Nanobody variants against a bacterial DUF1579 domain-containing protein

Target sequence: MPAMGPDQPRQKSKGKETVRSLGGLWTLGEGESELPDGTTGRTLMTLGFDPVKGRFVGSFIGSMMTHHWLYEGTLDETANVLTLESSGPNMMGDGAIIPYRDVITLRSPDHRILASYMPDGKGGWSEFMTAQYRRMA

Starting nanobody sequence: EVQLVESGGGVVQPGGSLRLSCAASGSNLIFHRLYWYRQAAGIERELIATIRLDGSTKYVDSVKGRFTISRDNSENTMYLQMNSLRAEDTGLYYCAALLFYPYFPLKYWGQGTLVTVSS

The two are predicted to dock like this:
Amino acid sequence: MPAMGPDQPRQKSKGKETVRSLGGLWTLGEGESELPDGTTGRTLMTLGFDPVKGRFVGSFIGSMMTHHWLYEGTLDETANVLTLESSGPNMMGDGAIIPYRDVITLRSPDHRILASYMPDGKGGWSEFMTAQYRRMA
Amino acid sequence: EVQLVESGGGVVQPGGSLRLSCAASGSNLIFHRLYWYRQAAGIERELIATIRLDGSTKYVDSVKGRFTISRDNSENTMYLQMNSLRAEDTGLYYCAALLFYPYFPLKYWGQGTLVTVSS
């Protein structure tokens, strides 16, 4: 978690993500972390390839969220970039359903970079989140 | 740009009451888990109250029964009602919001409002 300025608390949380194969066809990512109020956040991400669509498909749910995120996406194998498209509430606005785009750069088996985008209102995309993930175990 | 702005702090006598507000712009608080923190001089910032998406609340023992966290979705504002205030409640009070997007939650902080409880 990036450091904030001196007048903001540093938050530490205990968390982990495990990734496993379901039958060789699906990747299941399971996350667990302690939230600031001491409750446990649990997440489940599914991802697989649909050969009929020629696209990746998947979902994301969490114990702290109510929206069922559904993905379709593509992998640019030359750049090792997975792009997942979804839709969900405009949480920076009135809650209307808008498209979202998550761009995941696969640096190594132990390191990935996420950049997430939402519409900028002018026909383009605005990045609203970026994170780096490193395998801890 | 998401901004959280606290207001309602001030000087109050022991036993008195204050109502703090945390107004949001650039984001809809209905989608966030919301928190109040406080920081007394020389002490680390302490989480004191939580309100979750389903409306459930949690308090630390030192404020339980005296403080009430609430939200008004039509005003995009969170509140902290502080009753039976004590000298040890003196400090800088911050609101915070945690938005749960897939992969990584987004955190936002206010700049704080000062509460002084003194005779």
């Amino acid at each position: 978690m990036p450091a904030m300025g001196p007048d903001q608390p540093r938050q530490k949380s205990k968390g982990k993500e495990t990734v496993r194969s379901l039958g060789g066809l699906w990747t299941l990512g399971e996350g667990e972390s302690e939230l600031p109020d001491g409750t446990t956040g649990r997440t489940l991400m599914t991802l697989g390839f649909d050969p009929v669509k020629g696209r990746f498909v998947g979902s994301f749910i969490g114990s702290m969220m109510t929206h069922h995120w559904l993905y379709e996406g593509t992998l640019d194998e030359t750049a090792n970039v997975l792009t997942l498209e979804s839709s969900g509430p405009n949480m920076m606005g009135d809650g209307a359903i808008i498209p979202y785009r998550d761009v995941i750069t696969l640096r190594s088996p132990d390191h990935r970079i996420l950049a997430s985008y939402m519409p900028d209102g002018k026909g383009g995309w605005s990045e609203f989140m970026t994170a780096q993930y490193r395998r801890m175990a | 740009e998401v901004q959280l702005v606290e207001s309602g702090g001030g000087v109050v006598q022991p036993g008195g009451s204050l109502r703090l507000s945390c107004a949001a712009s650039g984001s809809n608080l209905i989608f966030h888990r919301l928190y109040w923190y406080r920081q007394a001089a020389g002490i680390e910032r302490e989480l004191i109250a939580t309100i979750r998406l389903d409306g459930s609340t949690k308090y630390v023992d030192s404020v339980k029964g005296r403080f009430t966290i609430s939200r008004d979705n039509s005003e995009n504002t969170m509140y902290l009602q502080m009753n039976s205030l004590r000298a040890e409640d003196t400090g800088l009070y911050y609101c915070a919001a945690l938005l749960f997007y897939p992969y990584f939650p987004l955190k936002y902080w206010g700049q704080g409002t000062l509460v002084t409880v003194s005779s």

The binder's CDR3 loop lies across largely nonpolar target strands bearing F60, W69, Y100, L114, F128 and M129. Its CDR1 reaches the target loop around M91, while CDR1 and CDR2 both approach the target's acidic D37. Residues are numbered sequentially along each chain, not by an antibody scheme.

Every structure and binding effect described here is computed, not measured. Each candidate is made from and compared with the parent sequence, the best design so far.

1. What does Y101->I in the binder's CDR3 do? Prediction: The modelled interaction gets much weaker. The tyrosine rests against target W69, Y100, S116, F128 and M129 and hydrogen-bonds to target D102. With isoleucine, the binder cannot be placed reliably, which suggests that a short, branched side chain cannot replace the ring. The parent sequence stays.

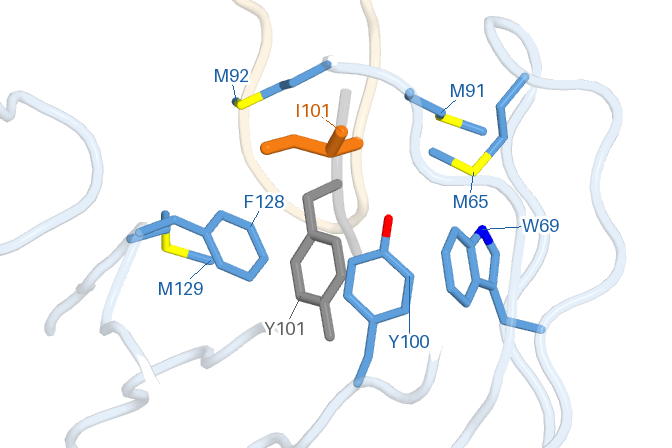
Y101->I, with the old side chain gray, the new one orange, and target residues including W69, Y100 and F128 blue. Dashes in these pictures mark polar contacts in a single prediction; some don't hold up in repeat predictions, and the text doesn't count them.

2. How does Y101->N fare at the same position? Prediction: This edit is predicted to impair binding severely and is dropped. No dependable bound arrangement emerges, so the new contacts are unknown. Asparagine can form hydrogen bonds, but probably lacks the reach and broad surface this site needs.

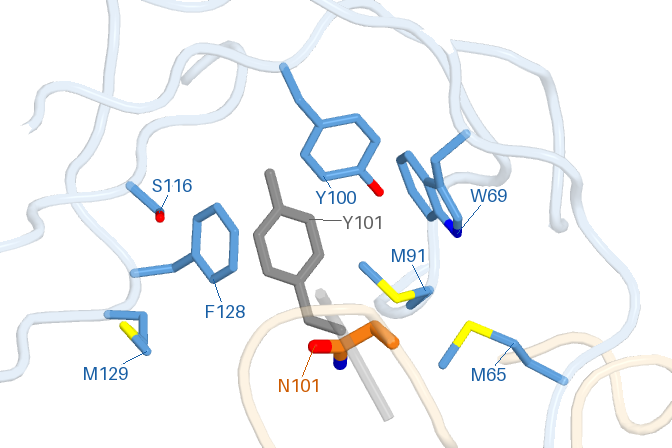
Y101->N among target residues including W69, Y100, F128 and M129.

3. What follows from P105->E in CDR3? Prediction: The edit is predicted to stabilize the complex, and this candidate becomes the parent sequence. Neither residue touches the target consistently. Elsewhere, binder R33 and L47 gain contact with target L35 and P36, respectively, and binder Y103 trades hydrogen bonds to target Y71 and D102 for one to E17. Removing a rigid proline may let the loop settle differently, though the contacts give no direct explanation.

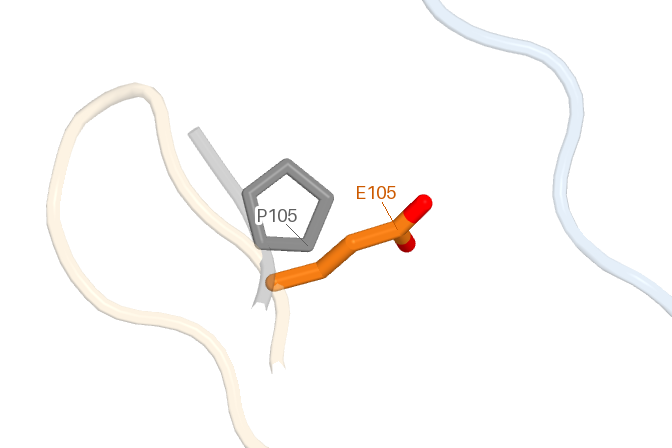
P105->E, with no target residue near enough to show.

4. Does L99->Y in CDR3 make a difference? Prediction: Modelled binding is about the same, so leucine stays. Both side chains lean on target M91, and the larger ring finds no additional partner. That methionine gains contact with binder L106 and loses it with binder F31.

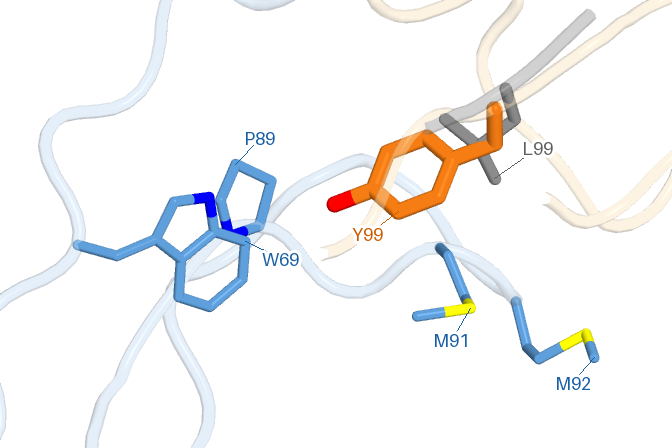
L99->Y beside target W69, P89, M91 and M92.

5. What is the effect of F100->I in CDR3? Prediction: It is predicted to be harmful and is not kept. Phenylalanine spans target L35 and M64, whereas isoleucine reaches only M64. Binder R33 also loses touch with L35. A ring seems better shaped to cover this nonpolar patch.

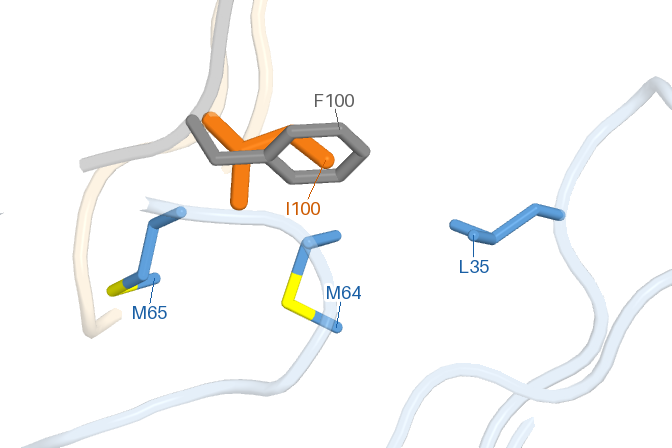
F100->I with target L35, M64 and M65.

6. And what about F100->Y? Prediction: This edit is predicted to be harmless, without displacing the parent sequence. Tyrosine preserves the contacts with target L35 and M64, supporting the idea that the ring matters. Its hydroxyl adds no hydrogen bond to the target.

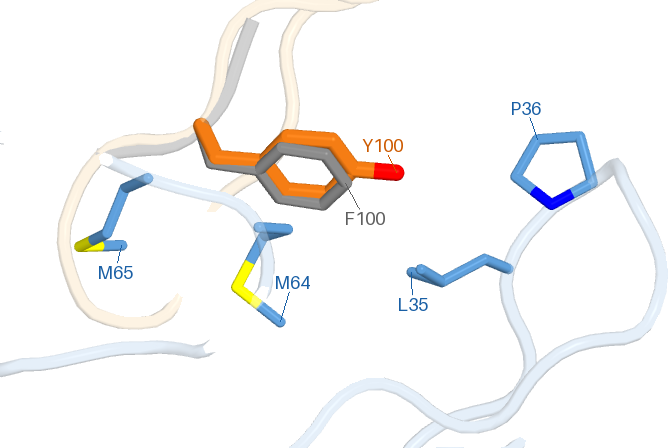
F100->Y near target L35, P36, M64 and M65.

7. How does the complex respond to G26->H in CDR1? Prediction: Its computed stability hardly changes, and glycine remains. Glycine only grazes target M92 and G93, and histidine makes no lasting contact. Nearby, binder L29 gains contact with target M91 as binder S27 and F31 lose theirs, changes that may offset each other.

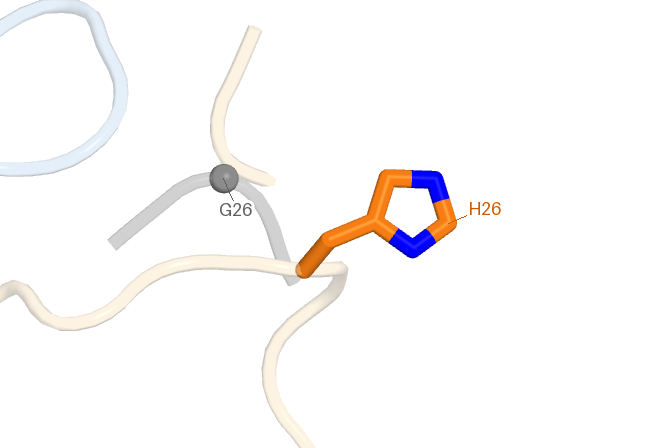
G26->H, with the old binder overlaid on the new pose and no target residue within drawing range.

8. What comes of F104->M in CDR3? Prediction: The edit is expected to be neutral and is not carried forward. Methionine keeps the ring's contacts with target L114, M129 and T130 and adds A131. A flexible nonpolar chain apparently covers these strands about as well as a ring.

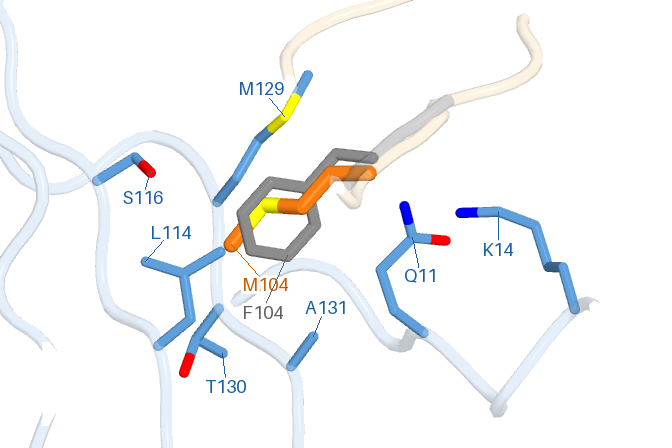
F104->M with target residues including L114, M129, T130 and A131.

9. Where does F31->L in CDR1 leave the design? Prediction: Modelled binding stays level, and the parent sequence is retained. Phenylalanine touches target P89, M91 and G95, while leucine keeps only P89. The hydrogen bond from binder S27 to the target's M91 backbone disappears, but one from binder Y108 appears and may help compensate.

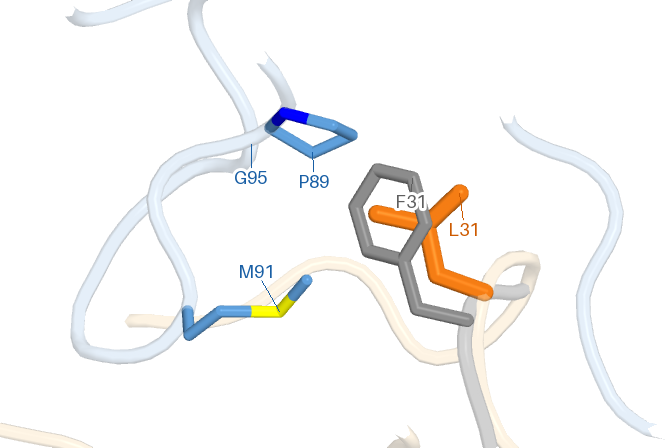
F31->L next to target P89, M91 and G95.

10. What happens with R33->A in CDR1? Prediction: The modelled interaction gets stronger, making this candidate the parent sequence. Arginine touches target L35 and forms a salt bridge with target D37, while alanine has no persistent contact, so the contacts alone do not explain the gain. Perhaps holding a bulky, charged group beside a nonpolar patch costs more than the salt bridge returns.

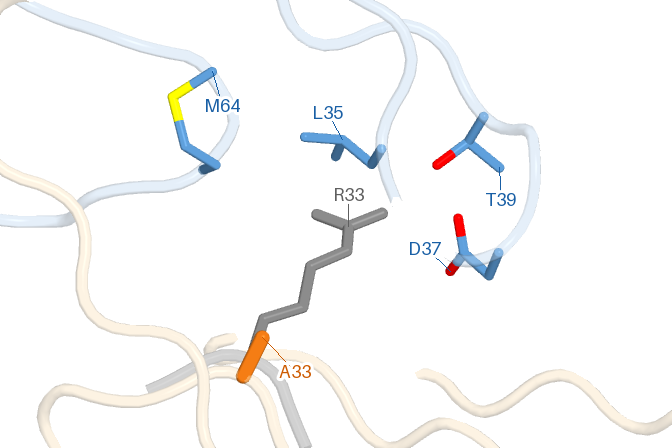
R33->A with target L35, D37, T39 and M64.

11. What does Y101->W do in CDR3? Prediction: It is predicted to be harmless, though no improvement, so tyrosine stays. In the current parent sequence, tyrosine nestles against target W69, M91, Y100 and F128 and hydrogen-bonds to Y100. Tryptophan retains all of this and also reaches target M92. Set beside isoleucine and asparagine, it suggests that the position needs a large aromatic side chain.

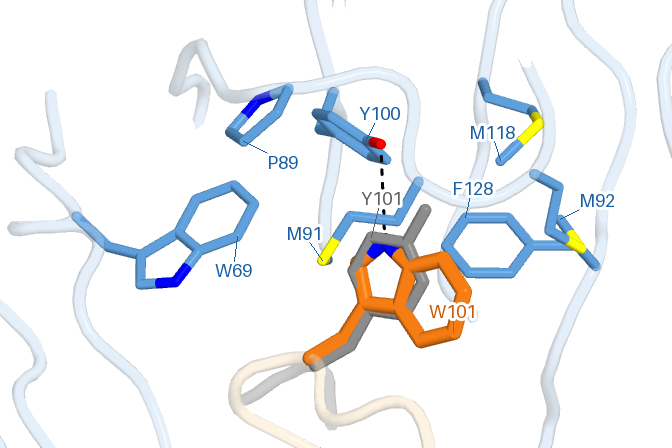
Y101->W among target residues including W69, M91, M92, Y100 and F128.

12. How does L99->V in CDR3 compare? Prediction: Computed binding is essentially unchanged, and the edit is left behind. Valine meets target M91 just as leucine does. With tyrosine also tolerated, this contact seems undemanding about size.

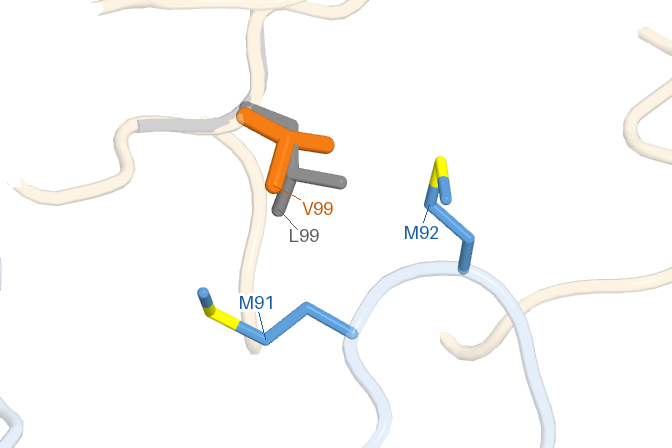
L99->V beside target M91 and M92.

13. What is the result of Y103->F in CDR3? Prediction: The modelled complex is about as stable as before, so the parent sequence stands. Both rings contact target M45 and L114, and the backbone hydrogen bond to target Y133 persists. Phenylalanine exchanges target F60 for Y71, L84, D102 and I104, while binder Y101 loses its hydrogen bond to target Y100. The hydroxyl at 103 appears dispensable, and the wider contact brings no predicted gain.

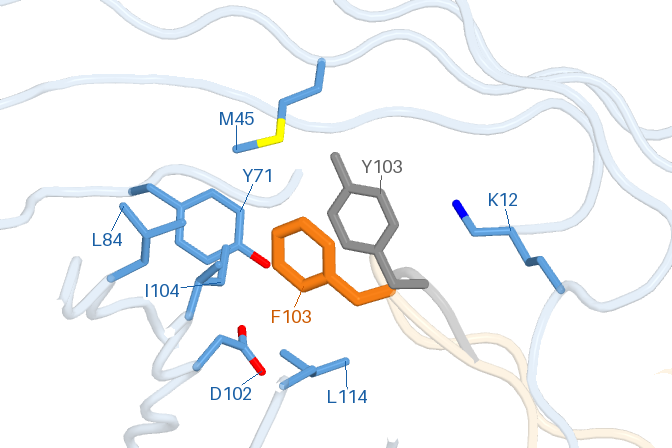
Y103->F with target residues including M45, Y71, D102 and L114.

14. Does L53->I in CDR2 matter? Prediction: It has little effect on predicted binding and is not adopted. Leucine sits against target M65 and T66, whereas isoleucine merely brushes them and M64. A close fit here probably contributes little.

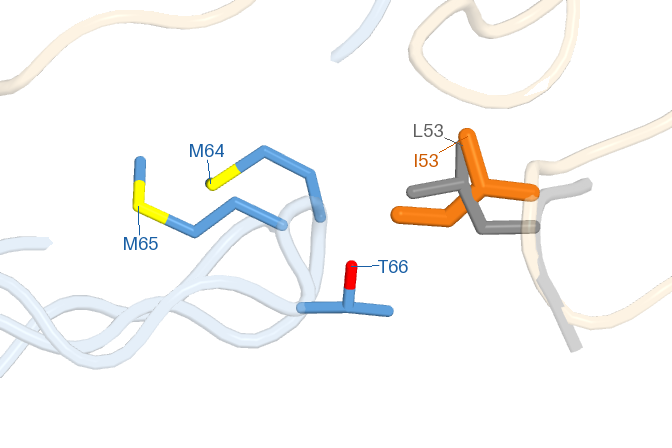
L53->I near target M64, M65 and T66.

15. What follows from A33->I in CDR1? Prediction: The edit is predicted to improve binding and enters the parent sequence. Where alanine has no regular partner, isoleucine lightly touches target L35 and M64. Hydrogen bonds also appear from binder T50 to target D37 and from binder Y101 to the target's M91 backbone. A nonpolar side chain plausibly suits this patch, but its own contact is so light that the benefit may be partly indirect.

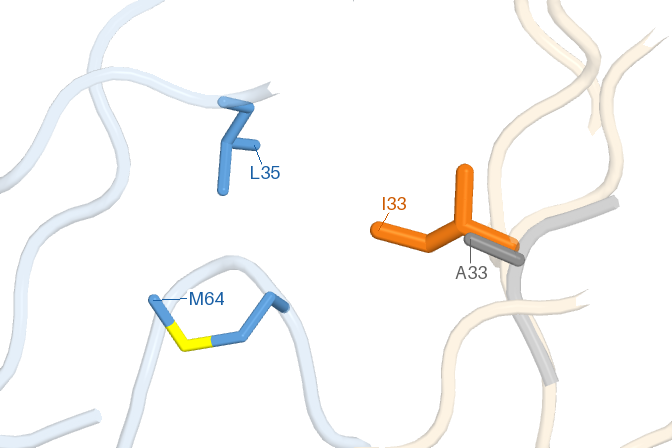
A33->I beside target L35 and M64.

The best candidate overall carries R33->I/P105->E, and its modelled interaction is much stronger than the starting design's, with a confidently predicted interface.

Final nanobody sequence: EVQLVESGGGVVQPGGSLRLSCAASGSNLIFHILYWYRQAAGIERELIATIRLDGSTKYVDSVKGRFTISRDNSENTMYLQMNSLRAEDTGLYYCAALLFYPYFELKYWGQGTLVTVSS

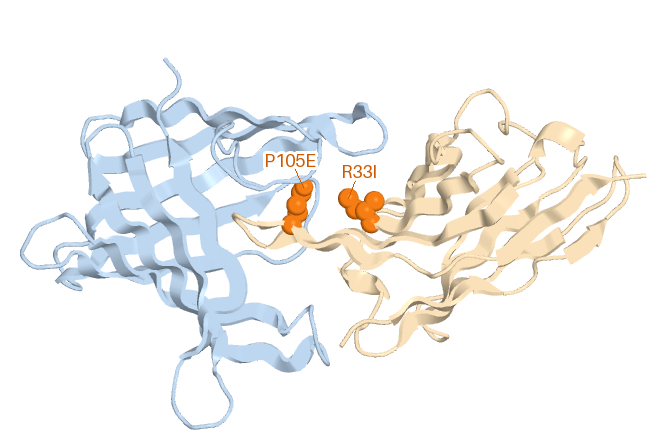
The whole final complex, with the target pale blue, the binder pale orange and the R33->I/P105->E side chains as orange spheres.

What does this target want from a binder? The predictions favor a largely hydrophobic CDR3 spread over the target's strands. Binder position 101 calls for a large aromatic, tyrosine or tryptophan, against target W69, Y100 and F128. Position 100 does best with phenylalanine or tyrosine spanning target L35 and M64. Position 103 accepts either of those rings, and 104 accepts phenylalanine or methionine. Binder P102 rests on target F60 and W69, and binder T50, R52 and K58 make polar contacts with target D37, though no candidate varies them.

Around this core, the predictions favor isoleucine over alanine, and alanine over arginine, at binder position 33, and glutamate over proline at 105. Positions 26, 31, 53 and 99 tolerate the edits tried. The predictions argue against replacing the rings at 100 and especially 101 with smaller, nonaromatic side chains, and against keeping arginine at 33 for its salt bridge alone.